# Mutating a nanobody against a halobacterial PPC domain-containing protein

The target is a PPC domain-containing protein from Halobacteria.

Target sequence: MEYREVNTTRKLLVRLRDGEELRAGIERAVDDAGADAGWFVGFGGLRNATLWFYDQEERRYDDRTFDEPLELTLCIGNVASVDGNTFAHTHVTVSDMRGNSVGGHLESAEAFVGEIYVELFEDAVERRSEATPVLETESWRSAAIDADPTAHEATGLTLNHTGSGDD

Starting nanobody, numbered sequentially along its chain: EVQLVESGGGQVETGGSLRLSCQASGSIISNFGMAWFRQRPGKEREFVATISSVTGKTTYGSSVKGRFTISRDNAKSTVYLQMNSLKPEDTAVYYCYAKNPFGASWGQGTQVTVSS

Predicted complex (target, then binder):
Amino acid sequence: MEYREVNTTRKLLVRLRDGEELRAGIERAVDDAGADAGWFVGFGGLRNATLWFYDQEERRYDDRTFDEPLELTLCIGNVASVDGNTFAHTHVTVSDMRGNSVGGHLESAEAFVGEIYVELFEDAVERRSEATPVLETESWRSAAIDADPTAHEATGLTLNHTGSGDD
Amino acid sequence: EVQLVESGGGQVETGGSLRLSCQASGSIISNFGMAWFRQRPGKEREFVATISSVTGKTTYGSSVKGRFTISRDNAKSTVYLQMNSLKPEDTAVYYCYAKNPFGASWGQGTQVTVSS
């Protein structure tokens, strides 16, 4: 397990309008705010959605398109930089008019309306473009290591007792 | 890294047709969801059409449904937008967009101008 401490600088309440693409709308809001990292949660209504599903046996993605009105009952994810581009890694749960629900990794969706709450991070988060499904950074910490000497050097005066001021 | 270059934009009269192309380089597009977006003067960038990554299912924005058709030729790493029955409100910069589960890339755009 690994973790990184993040600090929020600003929060956005984003309204997506009819005809906007769900992922692109979130990415645009973060870019317009002058940030490239954050976490979001929201809800709304969609005109259609295409979801990715990872097949763990075949080790590949499949997709499925729902070309019908849907309730967006959950939209959750994070925003990071991938090859210099803002990317919203997004998972959703959608429901049809009969109340049947399905969730997955968002490929695309046309919004009818969306209400998205975004917490913007102070520090940039970079996602590698390689075939890895998770965030990776050089500054991740293991949960088993509470006293990272580098982190203490960055934040305080007292904790660099390892003695190395170089490499 | 995928680089996308749009072409085929230009000026056309109301009721006319244009075909846009998006050439991908640096990667093959067979595993990418592909889309067209547009930005009309004074408006936000809006969804036009998608073709899904695996099943090839297409969806369209309500303002273009029935008039525009997205397609792709994976052998040529090219995505097309056939635009028929063009209206002045279709005047915009049209952008190609490629996405997979790990990231996305935008083209630089091509101008379409529909005169009345």
């Amino acid at each position: 397990m690994e973790y990184r401490e993040v600090n929020t600088t600003r929060k956005l309440l984003v309204r997506l309008r009819d005809g906007e693409e769900l992922r692109a709308g979130i990415e645009r809001a973060v870019d317009d705010a002058g940030a490239d990292a954050g976490w979001f949660v929201g809800f709304g209504g969609l005109r259609n959605a295409t979801l990715w599903f990872y097949d763990q046996e075949e080790r590949r993605y499949d997709d499925r398109t729902f070309d019908e009105p849907l309730e967006l009952t959950l939209c959750i994810g994070n925003v990071a930089s991938v090859d210099g581009n803002t990317f919203a890694h997004t998972h959703v749960t959608v429901s049809d008019m009969r109340g049947n629900s399905v969730g997955g990794h968002l490929e695309s969706a046309e919004a009818f309306v969306g209400e998205i709450y975004v917490e913007l991070f102070e520090d940039a988060v970079e996602r590698r473009s390689e075939a890895t499904p998770v965030l990776e950074t050089e500054s991740w910490r293991s949960a088993a290591i509470d006293a990272d000497p580098t982190a203490h050097e960055a934040t305080g005066l007292t904790l660099n007792h390892t003695g190395s001021g170089d490499d | 890294e995928v680089q996308l270059v749009e072409s085929g934009g230009g000026q056309v009269e109301t009721g006319g047709s244009l075909r846009l192309s998006c050439q991908a380089s640096g990667s093959i597009i067979s595993n990418f969801g592909m889309a067209w977006f547009r930005q009309r003067p004074g408006k936000e960038r809006e969804f036009v059409a998608t073709i899904s990554s695996v099943t090839g299912k297409t969806t369209y924005g309500s303002s273009v449904k029935g008039r525009f058709t997205i397609s792709r030729d994976n052998a040529k790493s090219t995505v097309y937008l056939q635009m028929n029955s063009l209206k002045p409100e279709d005047t915009a910069v049209y952008y190609c967009y490629a996405k997979n589960p790990f990231g996305a890339s935008w083209g630089q755009g091509t101008q379409v101008t529909v005169s009345s």

All structures and binding outcomes here are computed predictions, not measurements.

## CDR2 and the neighboring loops

Step 1 makes G33L in CDR1 and S52K in CDR2. The binder's Gly33 grazes target Glu107, and its Ser52 hydrogen-bonds to target Asp63. With these mutations in place, the target is predicted to be engaged far worse than by the starting design. No reliable pose emerges. Lysine could complement the aspartate's charge, but either larger side chain may lack room.

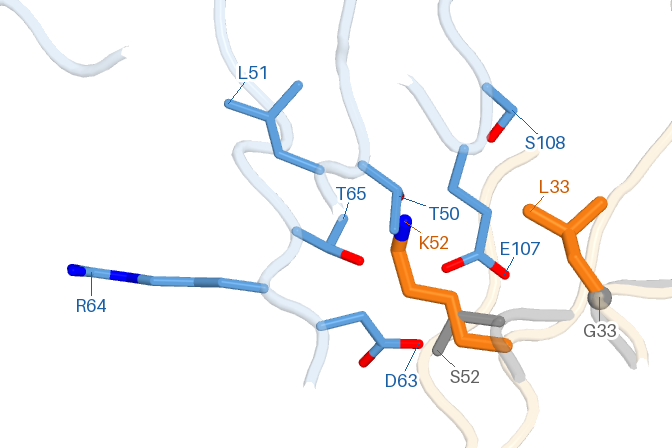
S52K and G33L overlaid on the earlier pose, with old side chains gray, new ones orange and target residues, including Asp63 and Glu107, blue. Here and below, any dashes link polar atoms that lie close in one sampled model; the text goes by what most predictions agree on, which may be fewer bonds.

Step 2 tries T59R and G103D on the starting design. Binder Thr59 rests against target Asn48, while Gly103 in CDR3 brushes target Val82 and Phe87. If the binder undergoes these mutations, its complex is expected to form far less readily. The new contacts are uncertain. Aspartate may be costly beside hydrophobic residues, or arginine may be too long for its site.

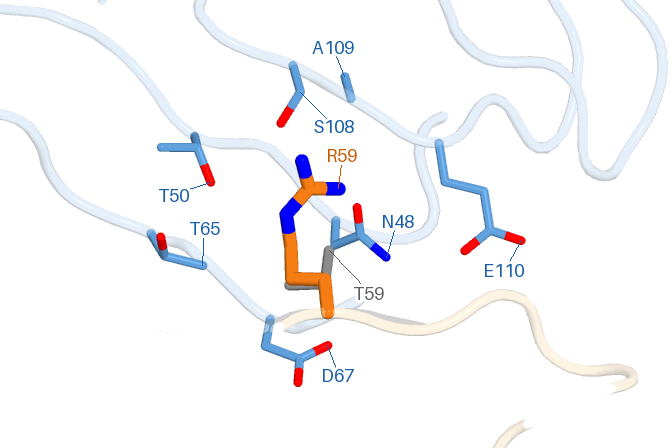
T59R overlaid on the earlier pose, near target Asn48, Asp67 and Glu110.

Step 3 combines S53H and K57P. Binder Ser53 hydrogen-bonds to target Trp52, Asp63 and Glu107, and binder Lys57 lies against target Thr65. The modeled complex is likely far looser than with the starting design. It has no dependable pose. Histidine may disrupt serine's hydrogen bonds, while proline could distort the CDR2 backbone.

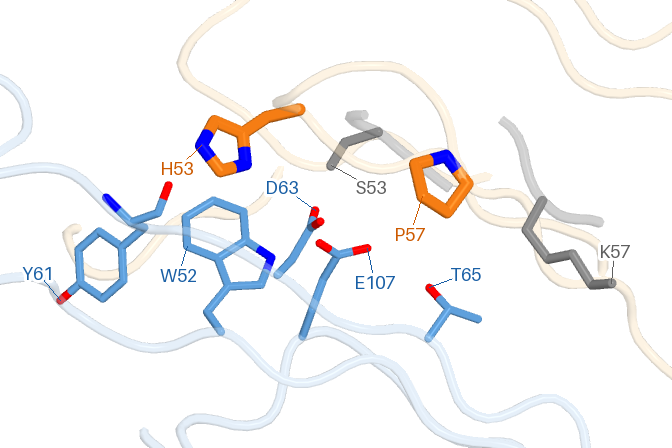
S53H and K57P with target Trp52, Asp63, Thr65 and Glu107.

Step 4 makes F102E and G103F in CDR3. Binder Phe102 packs against target Tyr61 and Pro133, while binder Gly103 skims target Val82 and Phe87. The modeled complex suggests that this pair loosens binding relative to the starting design. The new Glu102 only brushes target residues such as Phe87 and Leu135, while the new Phe103 packs against target Val82. That added contact probably fails to repay the lost aromatic packing.

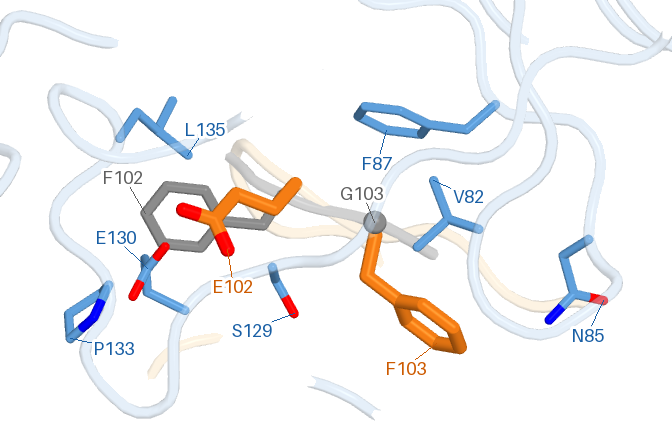
F102E and G103F with target Val82, Phe87, Pro133 and Leu135.

Step 5 pairs S53R with T55Y. Both original residues hydrogen-bond to target Asp63, and the serine also bonds to target Trp52 and Glu107. When the pair is introduced, the predicted complex is far weaker than the starting one. The binder cannot be placed with confidence. Large side chains probably cannot reproduce the close bonding of these small hydroxyl groups.

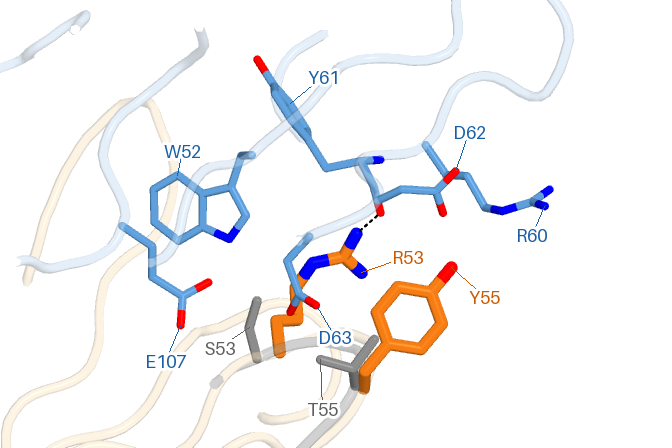
S53R and T55Y with target Trp52, Asp62, Asp63 and Glu107.

Step 6 tries G33Y and K57T, replacing binder residues that lightly touch target Glu107 and pack against target Thr65, respectively. With both in place, predicted engagement is far worse than for the starting design. No clear pose is available to explain this, though a tyrosine ring may not fit where glycine sits.

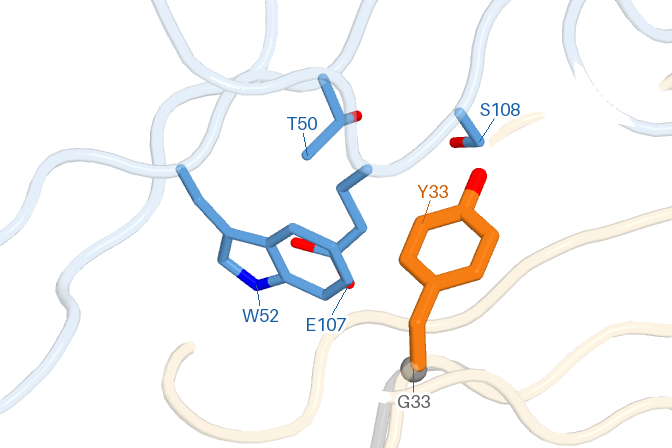
G33Y overlaid on the earlier pose, near target Thr50, Trp52 and Glu107.

## Around target Trp52, Glu107 and Phe87

Step 7 makes S53T and K99N. Binder Ser53 bonds to target Trp52, Asp63 and Glu107, while Lys99 in CDR3 lies against target Trp52, Glu107 and Ser108. With these mutations, the complex is expected to form more readily than the starting one, and both are carried forward in the best design so far.

The new Thr53 packs against target Trp52, keeping the backbone hydrogen bonds to target Asp63 and Glu107 and the side-chain bond to the latter. The new Asn99 rests against that glutamate and hydrogen-bonds to its backbone. The pose shifts: binder Asn100 and Phe102 reach target Trp52, binder Pro101 trades target Tyr61 for His105, and binder Phe37 leaves target Ala24. Better seating around the tryptophan may explain the gain, but neither mutation can be credited alone.

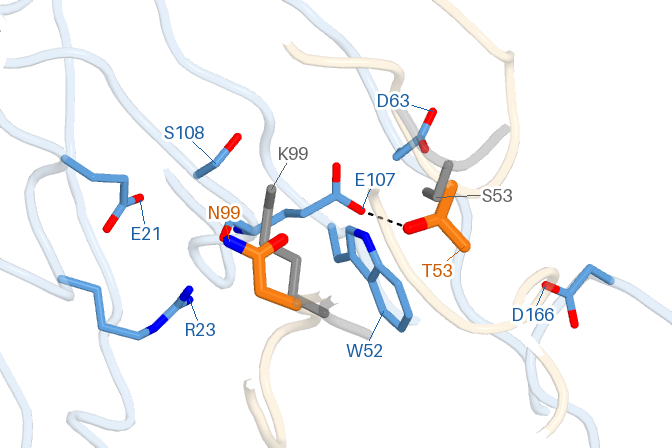
S53T and K99N with target Trp52, Asp63, Glu107 and Ser108.

Step 8 combines S30K and S52Y. Binder Ser30 in CDR1 has no lasting target contact, whereas binder Ser52 bonds to target Asp63. The modeled complex is likely far looser than with the best design so far. Its pose is unresolved. Tyrosine is the likelier cause, since it puts a bulky ring in place of a short hydrogen-bonding side chain.

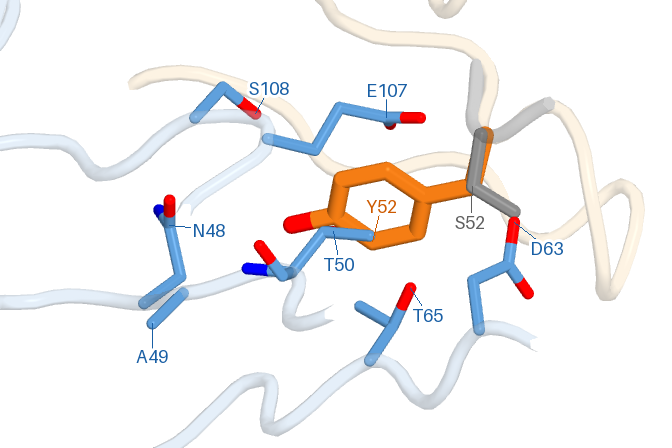
S52Y overlaid on the earlier pose, near target Thr50, Asp63 and Thr65.

Step 9 makes G33F and P101W. Binder Gly33 grazes target Glu107, and binder Pro101 sits against target Trp52 and His105. Modeling suggests that the pair greatly loosens binding versus the best design so far. No trustworthy contacts can be read. Either ring could crowd the interface, and losing proline may also relax a useful bend in CDR3.

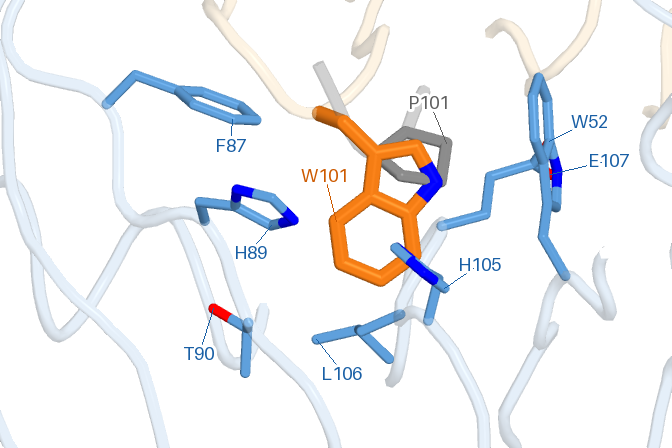
P101W overlaid on the earlier pose, near target Trp52, His89 and His105.

Step 10 pairs N99S with G103L. Binder Asn99 packs against target Glu107 and bonds to its backbone, while binder Gly103 just reaches target Phe87. When these mutations are introduced, the predicted complex is far tighter, and this variant becomes the best design so far.

The new Ser99 keeps that hydrogen bond with a smaller side chain, and the new Leu103 lightly touches target Val82 and Phe87. Elsewhere, binder Glu44 in the framework gains packing and a salt bridge with target Arg17, and binder Tyr97 gains a hydrogen bond to target Glu21. The local contacts hardly explain so large a gain, so the pair may help the whole binder settle.

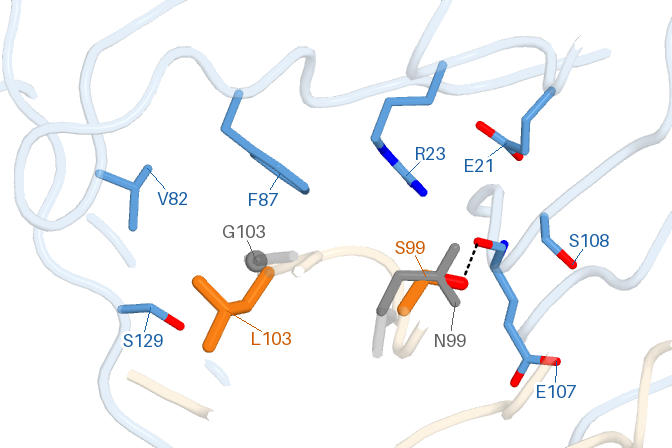
N99S and G103L with target Val82, Phe87 and Glu107.

Step 11 tries T59N and L103G. Binder Thr59 now packs against target Asn48 and Asp67, and binder Leu103 skims target Val82 and Phe87. With this pair in place, the target is predicted to be engaged far worse than by the best design so far. The new Asn59 keeps the same partners, the restored Gly103 brushes target Phe87 and Ser129, and binder Glu44 loses its packing against target Arg17. Leucine may matter more than its light contacts suggest, although T59N could share the blame.

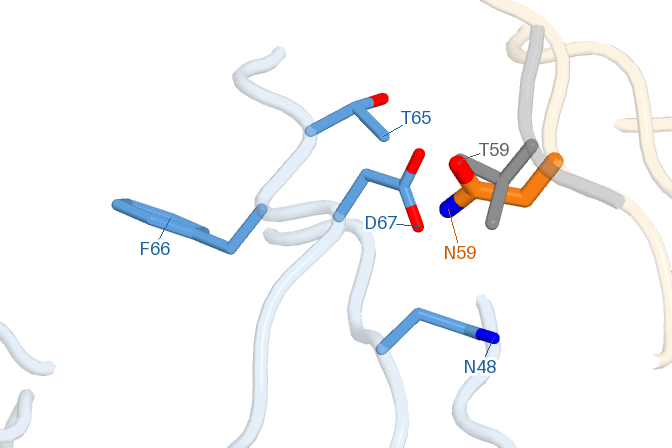
T59N with target Asn48, Thr65, Phe66 and Asp67.

## The loops facing target Asp63 and Glu107

Step 12 makes G33A and T55L. Binder Gly33 lies at the edge of target Glu107, and binder Thr55 has side-chain and backbone hydrogen bonds with target Asp63. If the binder takes both mutations, the complex is expected to form far less readily than with the best design so far. No convincing pose results. Leucine lacks threonine's bonding hydroxyl, and even alanine's methyl may crowd the glycine site.

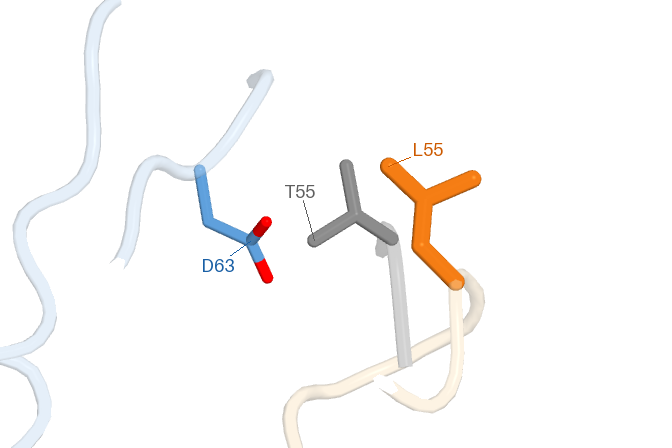
T55L overlaid on the earlier pose, beside target Asp63.

Step 13 combines F32R and S52R. Binder Phe32 in CDR1 makes no consistent target contact, while binder Ser52 bonds to target Asp63. The modeled complex is likely far looser than with the best design so far. The binder's placement is uncertain. Like lysine and tyrosine, arginine may be too large at binder position 52, and removing the phenylalanine could unsettle CDR1.

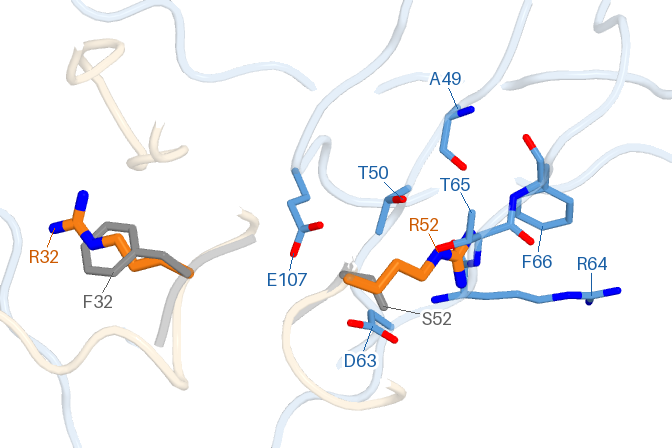
S52R and F32R overlaid on the earlier pose, near target Thr50, Asp63 and Glu107.

Step 14 tries V54N and P101I. Binder Val54 packs against target Asp62 and Asp63, with a backbone hydrogen bond to the latter. Binder Pro101 rests on target Trp52 and His105 and has a backbone bond to target His89. The modeled complex suggests that these mutations greatly loosen binding versus the best design so far.

The new Asn54 adds a hydrogen bond to target Asp63 but stops packing against Asp62. The new Ile101 keeps proline's contacts and adds target Tyr61. Meanwhile, binder Thr53 loses its backbone bond to target Asp63, and binder Phe102 loses its packing against target Tyr61. The added contacts seem to come at their neighbors' expense.

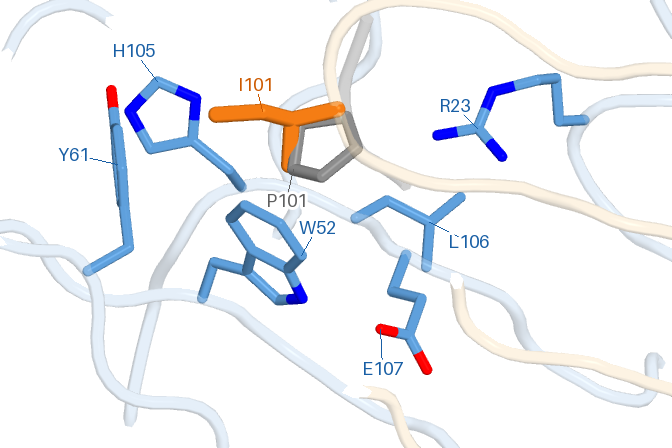
P101I with target Trp52, Tyr61 and His105.

Step 15 makes G33N and T53S. Binder Gly33 grazes target Glu107, while binder Thr53 packs against target Trp52 and bonds to target Asp63 and Glu107. When both are introduced, the predicted complex is far weaker than with the best design so far. No firm pose is found. Serine is tolerated at position 53 in the starting binder, so suspicion falls mainly on replacing the glycine.

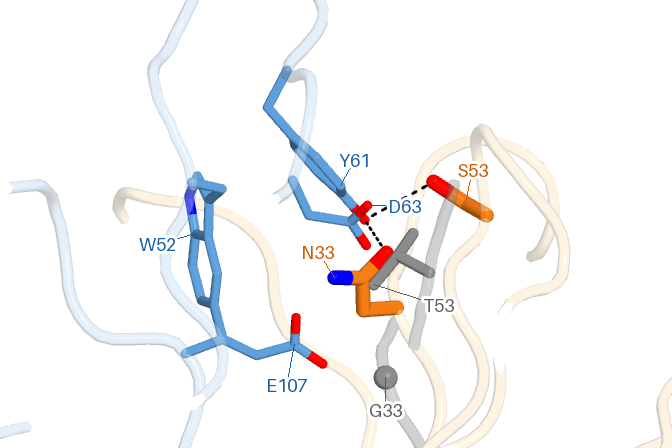
T53S and G33N with target Trp52, Tyr61, Asp63 and Glu107.

Step 16 pairs N31L with G33K in CDR1, where the original residues lightly touch target Trp52 and Glu107, respectively. With these in place, predicted engagement is far worse than for the best design so far. The contacts cannot be assigned reliably. Lysine offers a charge opposite to the glutamate's, but space or glycine's backbone flexibility may matter more here.

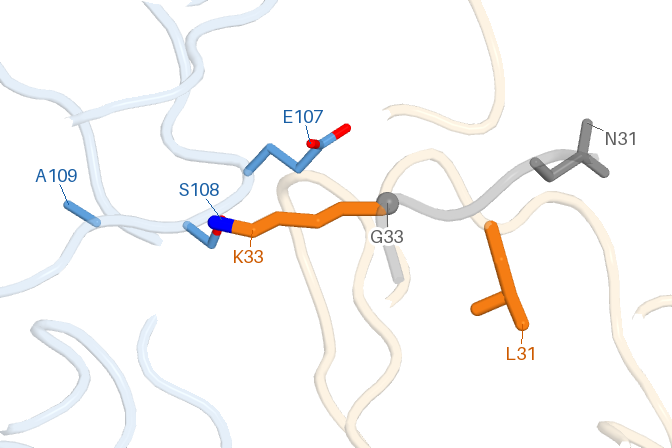
G33K and N31L overlaid on the earlier pose, near target Glu107, Ser108 and Ala109.

## The whole interface

The best design overall comes from step 10. It differs from the start by S53T, K99S and G103L, and is predicted to bind far better, with a confidently modeled interface.

Final sequence: EVQLVESGGGQVETGGSLRLSCQASGSIISNFGMAWFRQRPGKEREFVATISTVTGKTTYGSSVKGRFTISRDNAKSTVYLQMNSLKPEDTAVYYCYASNPFLASWGQGTQVTVSS

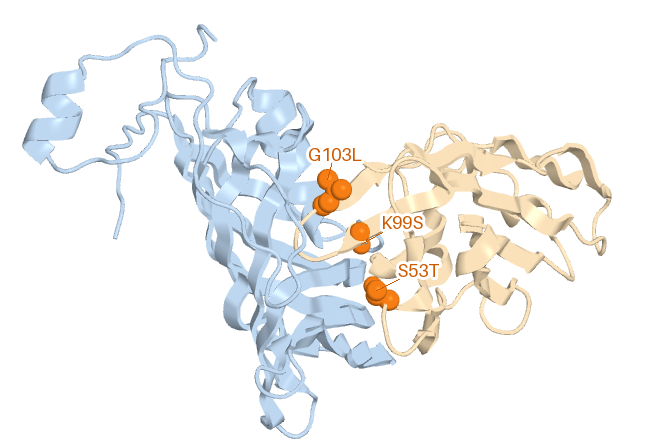
The whole final complex, with the target pale blue, the binder pale orange and the side chains changed by S53T, K99S and G103L as orange spheres.

The predictions favor a compact CDR2, with small hydroxyl side chains at binder positions 52, 53 and 55 and valine at 54, forming hydrogen bonds around target Asp63 and Glu107. In CDR3, they favor a small polar residue at 99 to bond with the backbone of target Glu107, then proline at 101 and an aromatic ring at 102 to cover target Trp52, Tyr61 and His105. Leucine at binder position 103, near target Val82 and Phe87, is favored alongside serine at 99, though their effects are never separated. Binder Phe37, Glu44, Phe47 and Tyr97 extend the interface across target Arg17, Gly19 and Glu21.

The predictions disfavor bulky replacements in CDR2 and long, positively charged side chains added merely because a target acid is near. They also argue for keeping binder Gly33: every variant replacing it fares far worse, although each carries a second mutation. At this site, the modeled target appears to reward close fit and preserved hydrogen bonds more than added charge.